Engineer: The target is a VbhA family antitoxin from Burkholderiaceae, possibly a single domain.

Target sequence: MAKKLNSTERQRELRERFRQADAISRLEGYEPDDFEEAQKERLIVGEITAEEFIAIMAAYAREGALGRMR

Starting nanobody: EVQLLESGGGLVQAGDSLRLSCAASGRTLSRYVIGWFRQAPGKEREFVAAITWSRGITYYADSVKGRFTISRDNAKNTVYLQMNSLKPEDTAIYYCAAASRFLLLFFGVPEAYVYWGQGTQVTVSS

The predicted pose of the binder on its target:
Amino acid sequence: MAKKLNSTERQRELRERFRQADAISRLEGYEPDDFEEAQKERLIVGEITAEEFIAIMAAYAREGALGRMR
Amino acid sequence: EVQLLESGGGLVQAGDSLRLSCAASGRTLSRYVIGWFRQAPGKEREFVAAITWSRGITYYADSVKGRFTISRDNAKNTVYLQMNSLKPEDTAIYYCAAASRFLLLFFGVPEAYVYWGQGTQVTVSS
């Protein structure tokens, strides 16, 4: 069952922050994959904390998924 | 794999300047944000500055704004930290680190950085 923990206003704020960061990443030559988008959504809705998001994404980057970065 | 090697640390007096270098090697370096962190004895690692490779977008901790400048030389795969007006409280081991662009929003968080150099000591005496 999905559990919504962040307010609508907080979710809107987080989506905008990610939109801005993603725009910078595109200028640097990168597009997020499906896994990355899924974890961002979990953070935005409040299913995971920022600390959990960072740990998941840092582990993802370390585990050789870097071979798929372009 | 990204490998990072810091250099340029040393013992200086308050008010002096130093320039640290971070030599980076590895595949697709341009896909990382390069940052500097520092750790004083008994303290946790503290964000200092970060830079993106392609556009050179910079970020600074409030405690170093106006005194430190981060820059990069893409031809040499090297990031620099110019430290001016050094104070005793700047004494620390300085680490160069690389974060995936996935975590650009979290550029100030040490846990977002996946590769770390071994560190270079900076000591600022009165």

Analyst: The complexes are modeled, and every binding outcome is a prediction drawn from them, not a measurement.

Engineer: Numbering each chain sequentially, the first binder edit is F102→Y in CDR3. What happens?

Analyst: F102 rests against target Y30, E36, M57 and Y60. The predicted effect is neutral, so the starting design remains the current lead. Tyrosine trades target Y30 for A61, suggesting that either ring fits.

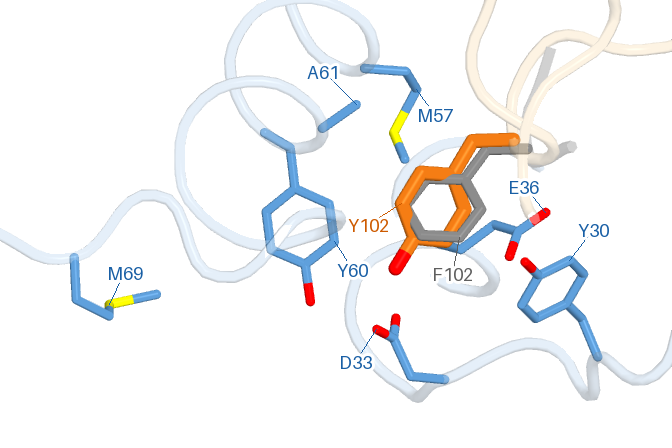
F102→Y, old side chain gray and new orange, with target Y30, E36, M57, Y60 and A61 in blue. In every panel, a dashed line is a polar contact in that particular model; the discussion ignores those that don't recur across predictions.

Engineer: What about R31→Q + L105→D + A112→W?

Analyst: In CDR3, L105 contacts target R17 and F18, and A112 grazes I54. CDR1's R31 brushes target R70. This ranks worse, with no reliable pose. Putting a charge at a hydrophobic contact may hurt, though no edit is isolated.

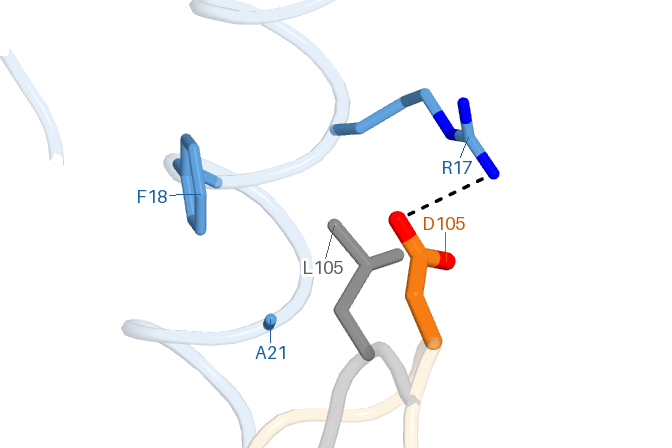
L105→D beside target R17, F18 and A21.

Engineer: And R55→M + F106→V + Y115→V?

Analyst: CDR2's R55 touches target L27 and makes a backbone hydrogen bond to E28. In CDR3, F106 meets target F53 and I54, while Y115 has no stable partner. The predicted effect is negative, and the pose is uncertain. Losing the ring at 106 is one possible cause.

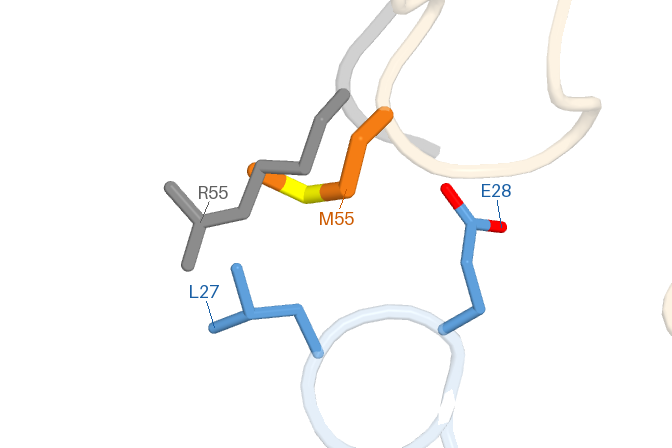
R55→M beside target L27 and E28.

Engineer: How does F106→Y fare?

Analyst: Replacing that phenylalanine against target F53 and I54 leaves the ranking about level. Tyrosine keeps both contacts and adds target A50, so the hydroxyl seems tolerated. The edit is not kept.

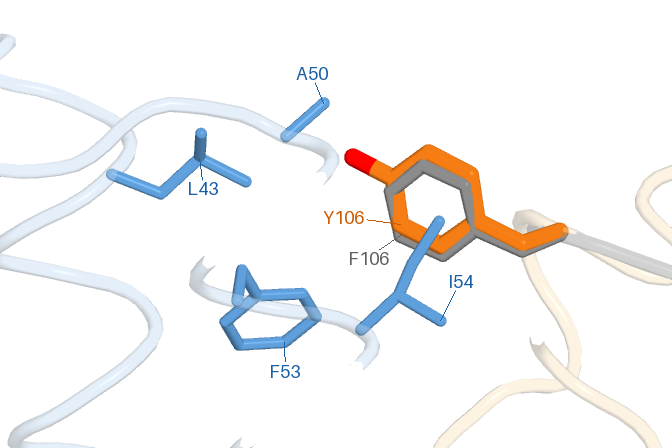
F106→Y among target L43, A50, F53 and I54.

Engineer: What does R31→H do?

Analyst: R31 only skims target R70, and the predicted effect is neutral. Histidine grazes target Y30 instead, while binder R27 gains packing and a hydrogen bond with the backbone of target A65. These contacts bring no evident benefit.

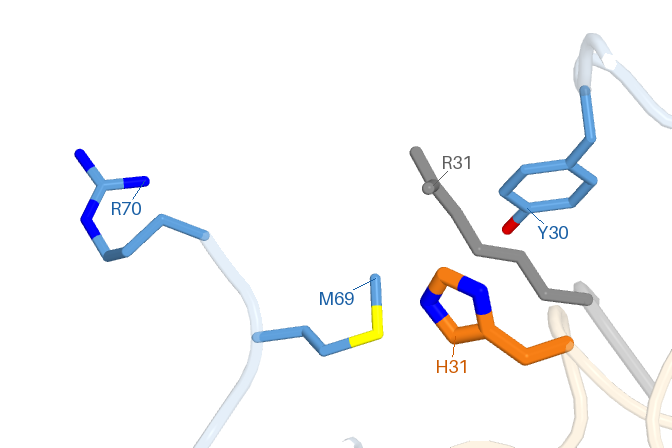
R31→H near target Y30, M69 and R70.

Engineer: What comes of T52→S + R101→Y + L103→N?

Analyst: CDR2's T52 hydrogen-bonds to target E28. In CDR3, R101 hydrogen-bonds to target S25 and E28 and leans on Y30, while L103 contacts target F53, I54, M57 and A58. The step ranks worse and yields no dependable pose. Polar asparagine plausibly suits that hydrophobic patch poorly, but the other edits could contribute.

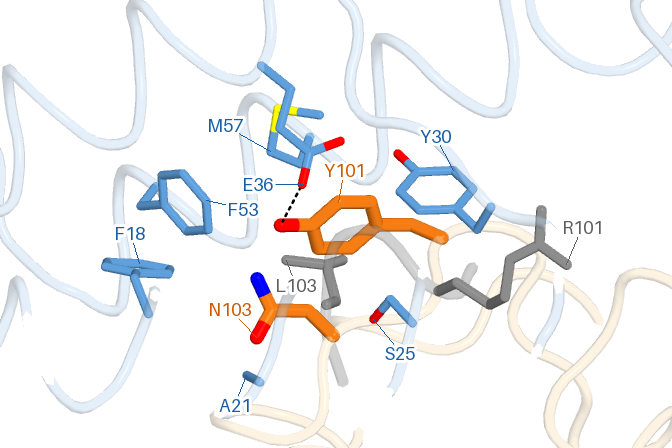
R101→Y + L103→N with target S25, Y30, F53 and M57.

Engineer: And Y115→D?

Analyst: Y115 has no lasting target contact. The ranking is essentially unchanged. Aspartate finds no partner either, probably explaining why its charge is tolerated.

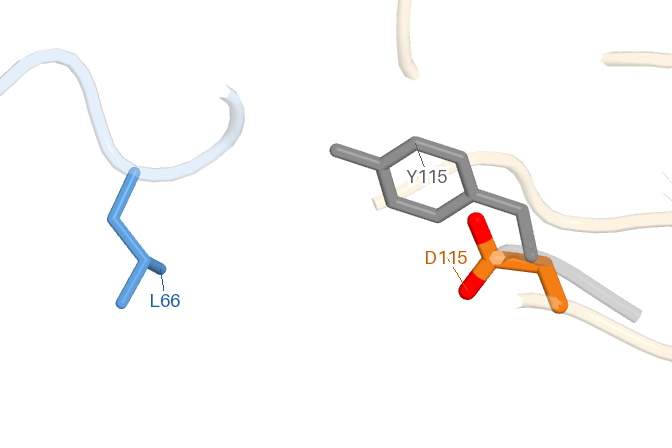
Y115→D with target L66.

Engineer: What about Y115→I?

Analyst: Replacing the same unengaged tyrosine has a neutral predicted effect. Isoleucine also makes no steady contact, so this position appears peripheral. The starting design is still the current lead.

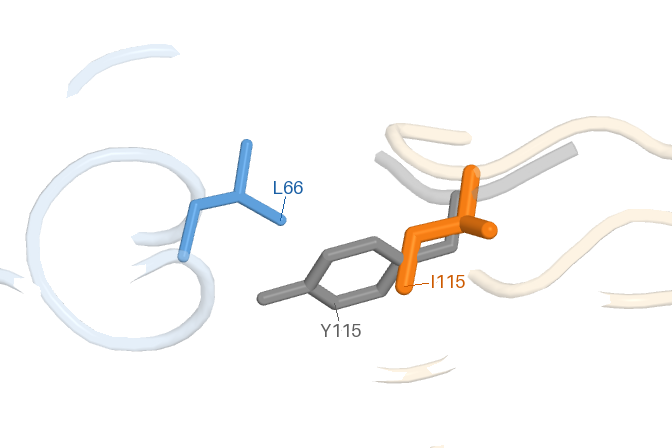
Y115→I with target L66.

Engineer: How does W53→K + R101→L + E111→V compare?

Analyst: R101 engages target S25, E28 and Y30. CDR2's W53 lightly touches target E28, and CDR3's E111 skims target I54 and A58. The predicted effect is strongly negative. Without a trustworthy pose, the contacts cannot show which edit is responsible.

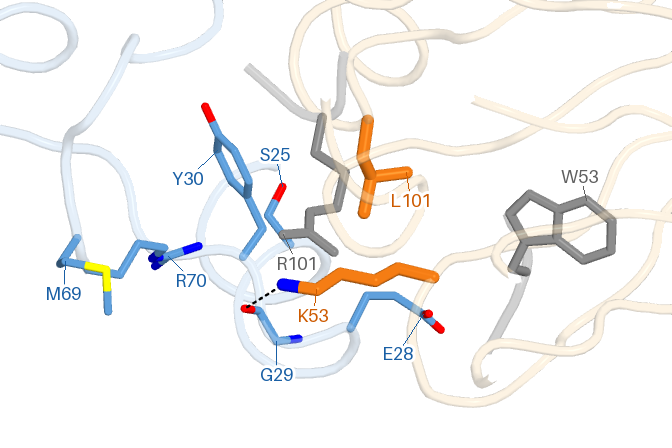
W53→K + R101→L near target S25, E28, G29 and Y30.

Engineer: And R55→K + F106→Y + V114→I?

Analyst: R55 meets target L27 and E28, F106 meets target F53 and I54, and CDR3's V114 meets target A58 and R62. This ranks better and becomes the current lead. Those contacts persist, while Y106 adds target A50 and I114 adds target A61. Isoleucine's extra carbon may fill space against the helix. Since F106→Y alone is neutral, the gain probably involves the other edits or the combination.

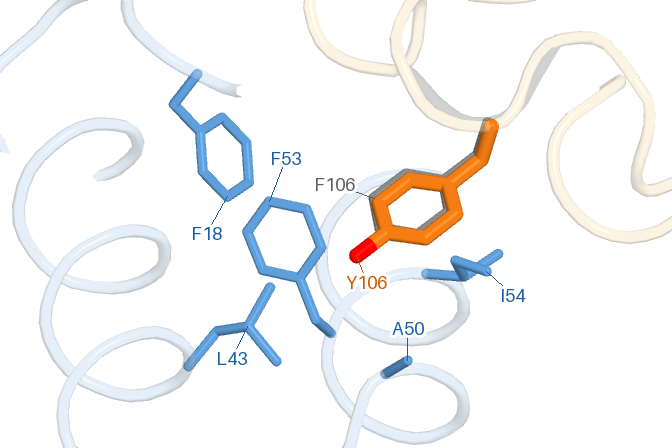
F106→Y with target F18, L43, A50, F53 and I54.

Engineer: From there, what does S54→R + Y113→T + I114→Y do?

Analyst: CDR2's S54 hydrogen-bonds to target E28, CDR3's Y113 has no steady partner, and I114 lies against target A58, A61 and R62. It ranks far worse, with no reliable placement. The larger side chains at 54 and 114 might crowd the interface.

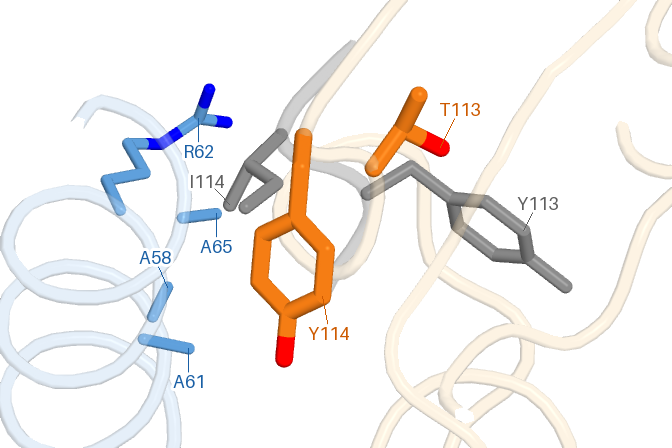
Y113→T + I114→Y with target A58, A61, R62 and A65.

Engineer: What about T28→N + S54→A + F107→L?

Analyst: S54 bonds to target E28 through both backbone and side chain. Neither CDR1's T28 nor CDR3's F107 contacts the target consistently. The predicted effect is strongly positive, making this the current lead. A54 retains the backbone bond and packing, N28 and L107 remain unengaged, and binder L105 gains target A21. The serine hydroxyl seems dispensable, but the contacts do not explain so large a gain.

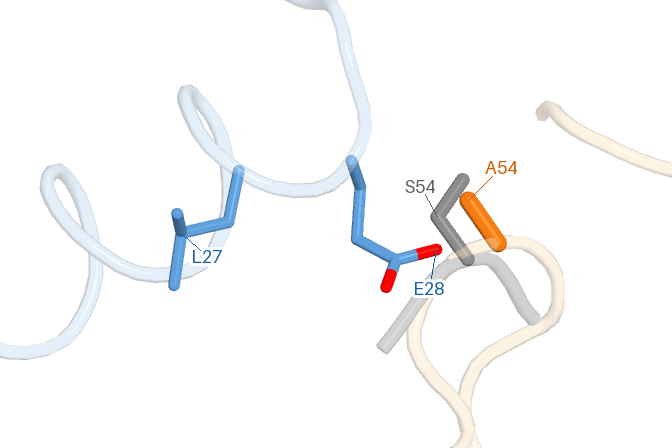
S54→A beside target L27 and E28.

Engineer: How does R101→W fare?

Analyst: In the current lead, R101 touches only target Y30. Tryptophan ranks worse, despite contacting target S25, E28 and Y30. Its rigid bulk may fit awkwardly, and broader contact need not mean a better design.

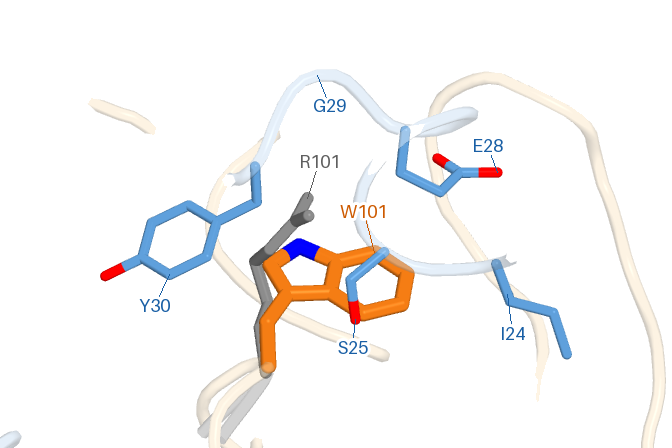
R101→W with target I24, S25, E28, G29 and Y30.

Engineer: And A54→H + F102→W + L105→S?

Analyst: A54 meets target E28, F102 meets target E36, M57 and Y60, and L105 covers target R17, F18 and A21. Here the predicted effect is negative. H54 preserves its contacts, W102 adds target Y30 and A61, and binder L104 gains target S25. S105 makes only a backbone hydrogen bond to target R17, so lost leucine packing may outweigh the additions, though that edit is not isolated.

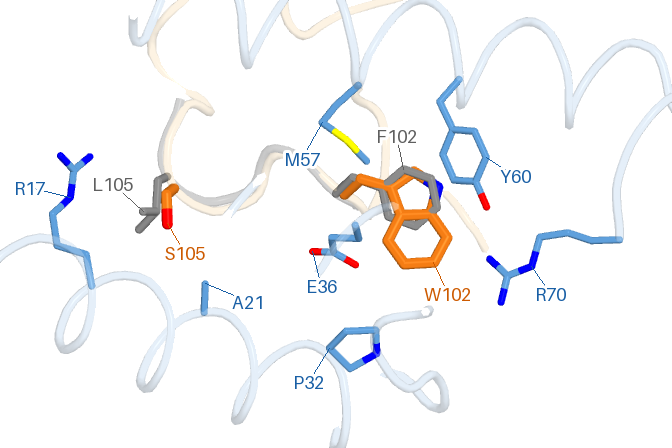
F102→W + L105→S with target R17, A21, E36, M57 and Y60.

Engineer: What does R101→L do alone?

Analyst: It replaces the arginine resting on target Y30. The design ranks better and becomes the current lead. L101 contacts target E28 and Y30 and makes a backbone hydrogen bond to S25. Binder F102 exchanges target Y60 for P32, and Y106 gains target L43. Leucine may fit more snugly than arginine or tryptophan. Its earlier poor showing alongside W53→K + E111→V probably reflects those edits or the different background.

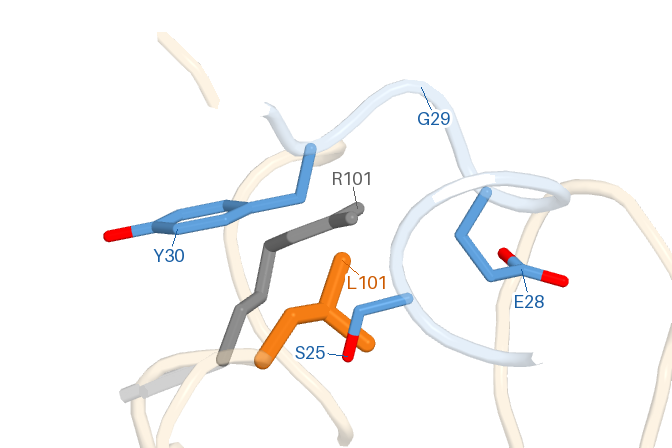
R101→L beside target S25, E28, G29 and Y30.

Engineer: What comes of S100→G + Y106→P + I114→G?

Analyst: CDR3's S100 grazes target Y30 and A61. Y106 contacts target L43, A50, F53 and I54, and I114 contacts target A58, A61 and R62. The predicted effect is strongly negative, and no dependable pose emerges. Two packing side chains are lost, while glycine and proline may also disturb the loop's shape.

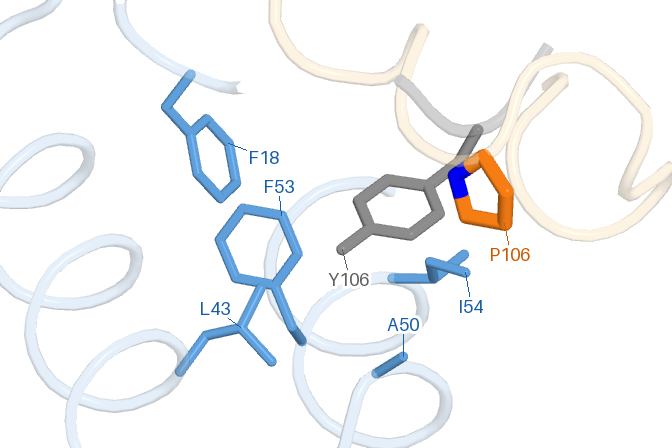
Y106→P laid onto the earlier design's pose, with target L43, A50, F53 and I54.

Engineer: Which design is best overall?

Analyst: The current lead, carrying T28→N + S54→A + R55→K + R101→L + F106→Y + F107→L + V114→I. It ranks far better than the start, with a confidently predicted interface.

Final sequence: EVQLLESGGGLVQAGDSLRLSCAASGRNLSRYVIGWFRQAPGKEREFVAAITWAKGITYYADSVKGRFTISRDNAKNTVYLQMNSLKPEDTAIYYCAAASLFLLLYLGVPEAYIYWGQGTQVTVSS

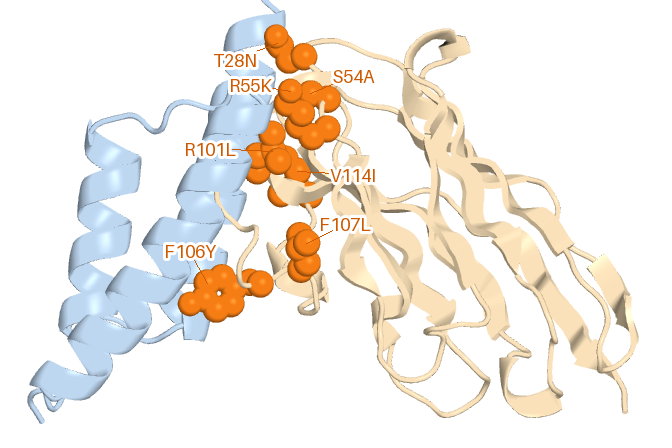
The final complex, target pale blue and binder pale orange, with side chains that differ from the start as orange spheres.

Engineer: What does this target want from a binder?

Analyst: The predictions favor a hydrophobic CDR3 spread across the target's helices. That means leucine at binder 101 against target E28 and Y30, an aromatic ring at 102 near target E36 and M57, and leucines at 103 and 105 against target F53 and F18, respectively. They also favor a ring at binder 106 beside target F53 and I54, and a branched aliphatic residue at 114 along target A58, A61 and R62.

In CDR2, the favored design holds target E28 through the hydroxyl of binder T52 and backbone hydrogen bonds from positions 53 to 55, where alanine suffices at 54. Binder position 115 tolerates very different side chains.

The predictions disfavor tryptophan at binder 101. Less certainly, because the evidence comes from combined edits, they argue against polar residues at 103 and 105, bulky ones at 54, loss of the ring at 106, and glycine or tyrosine at 114.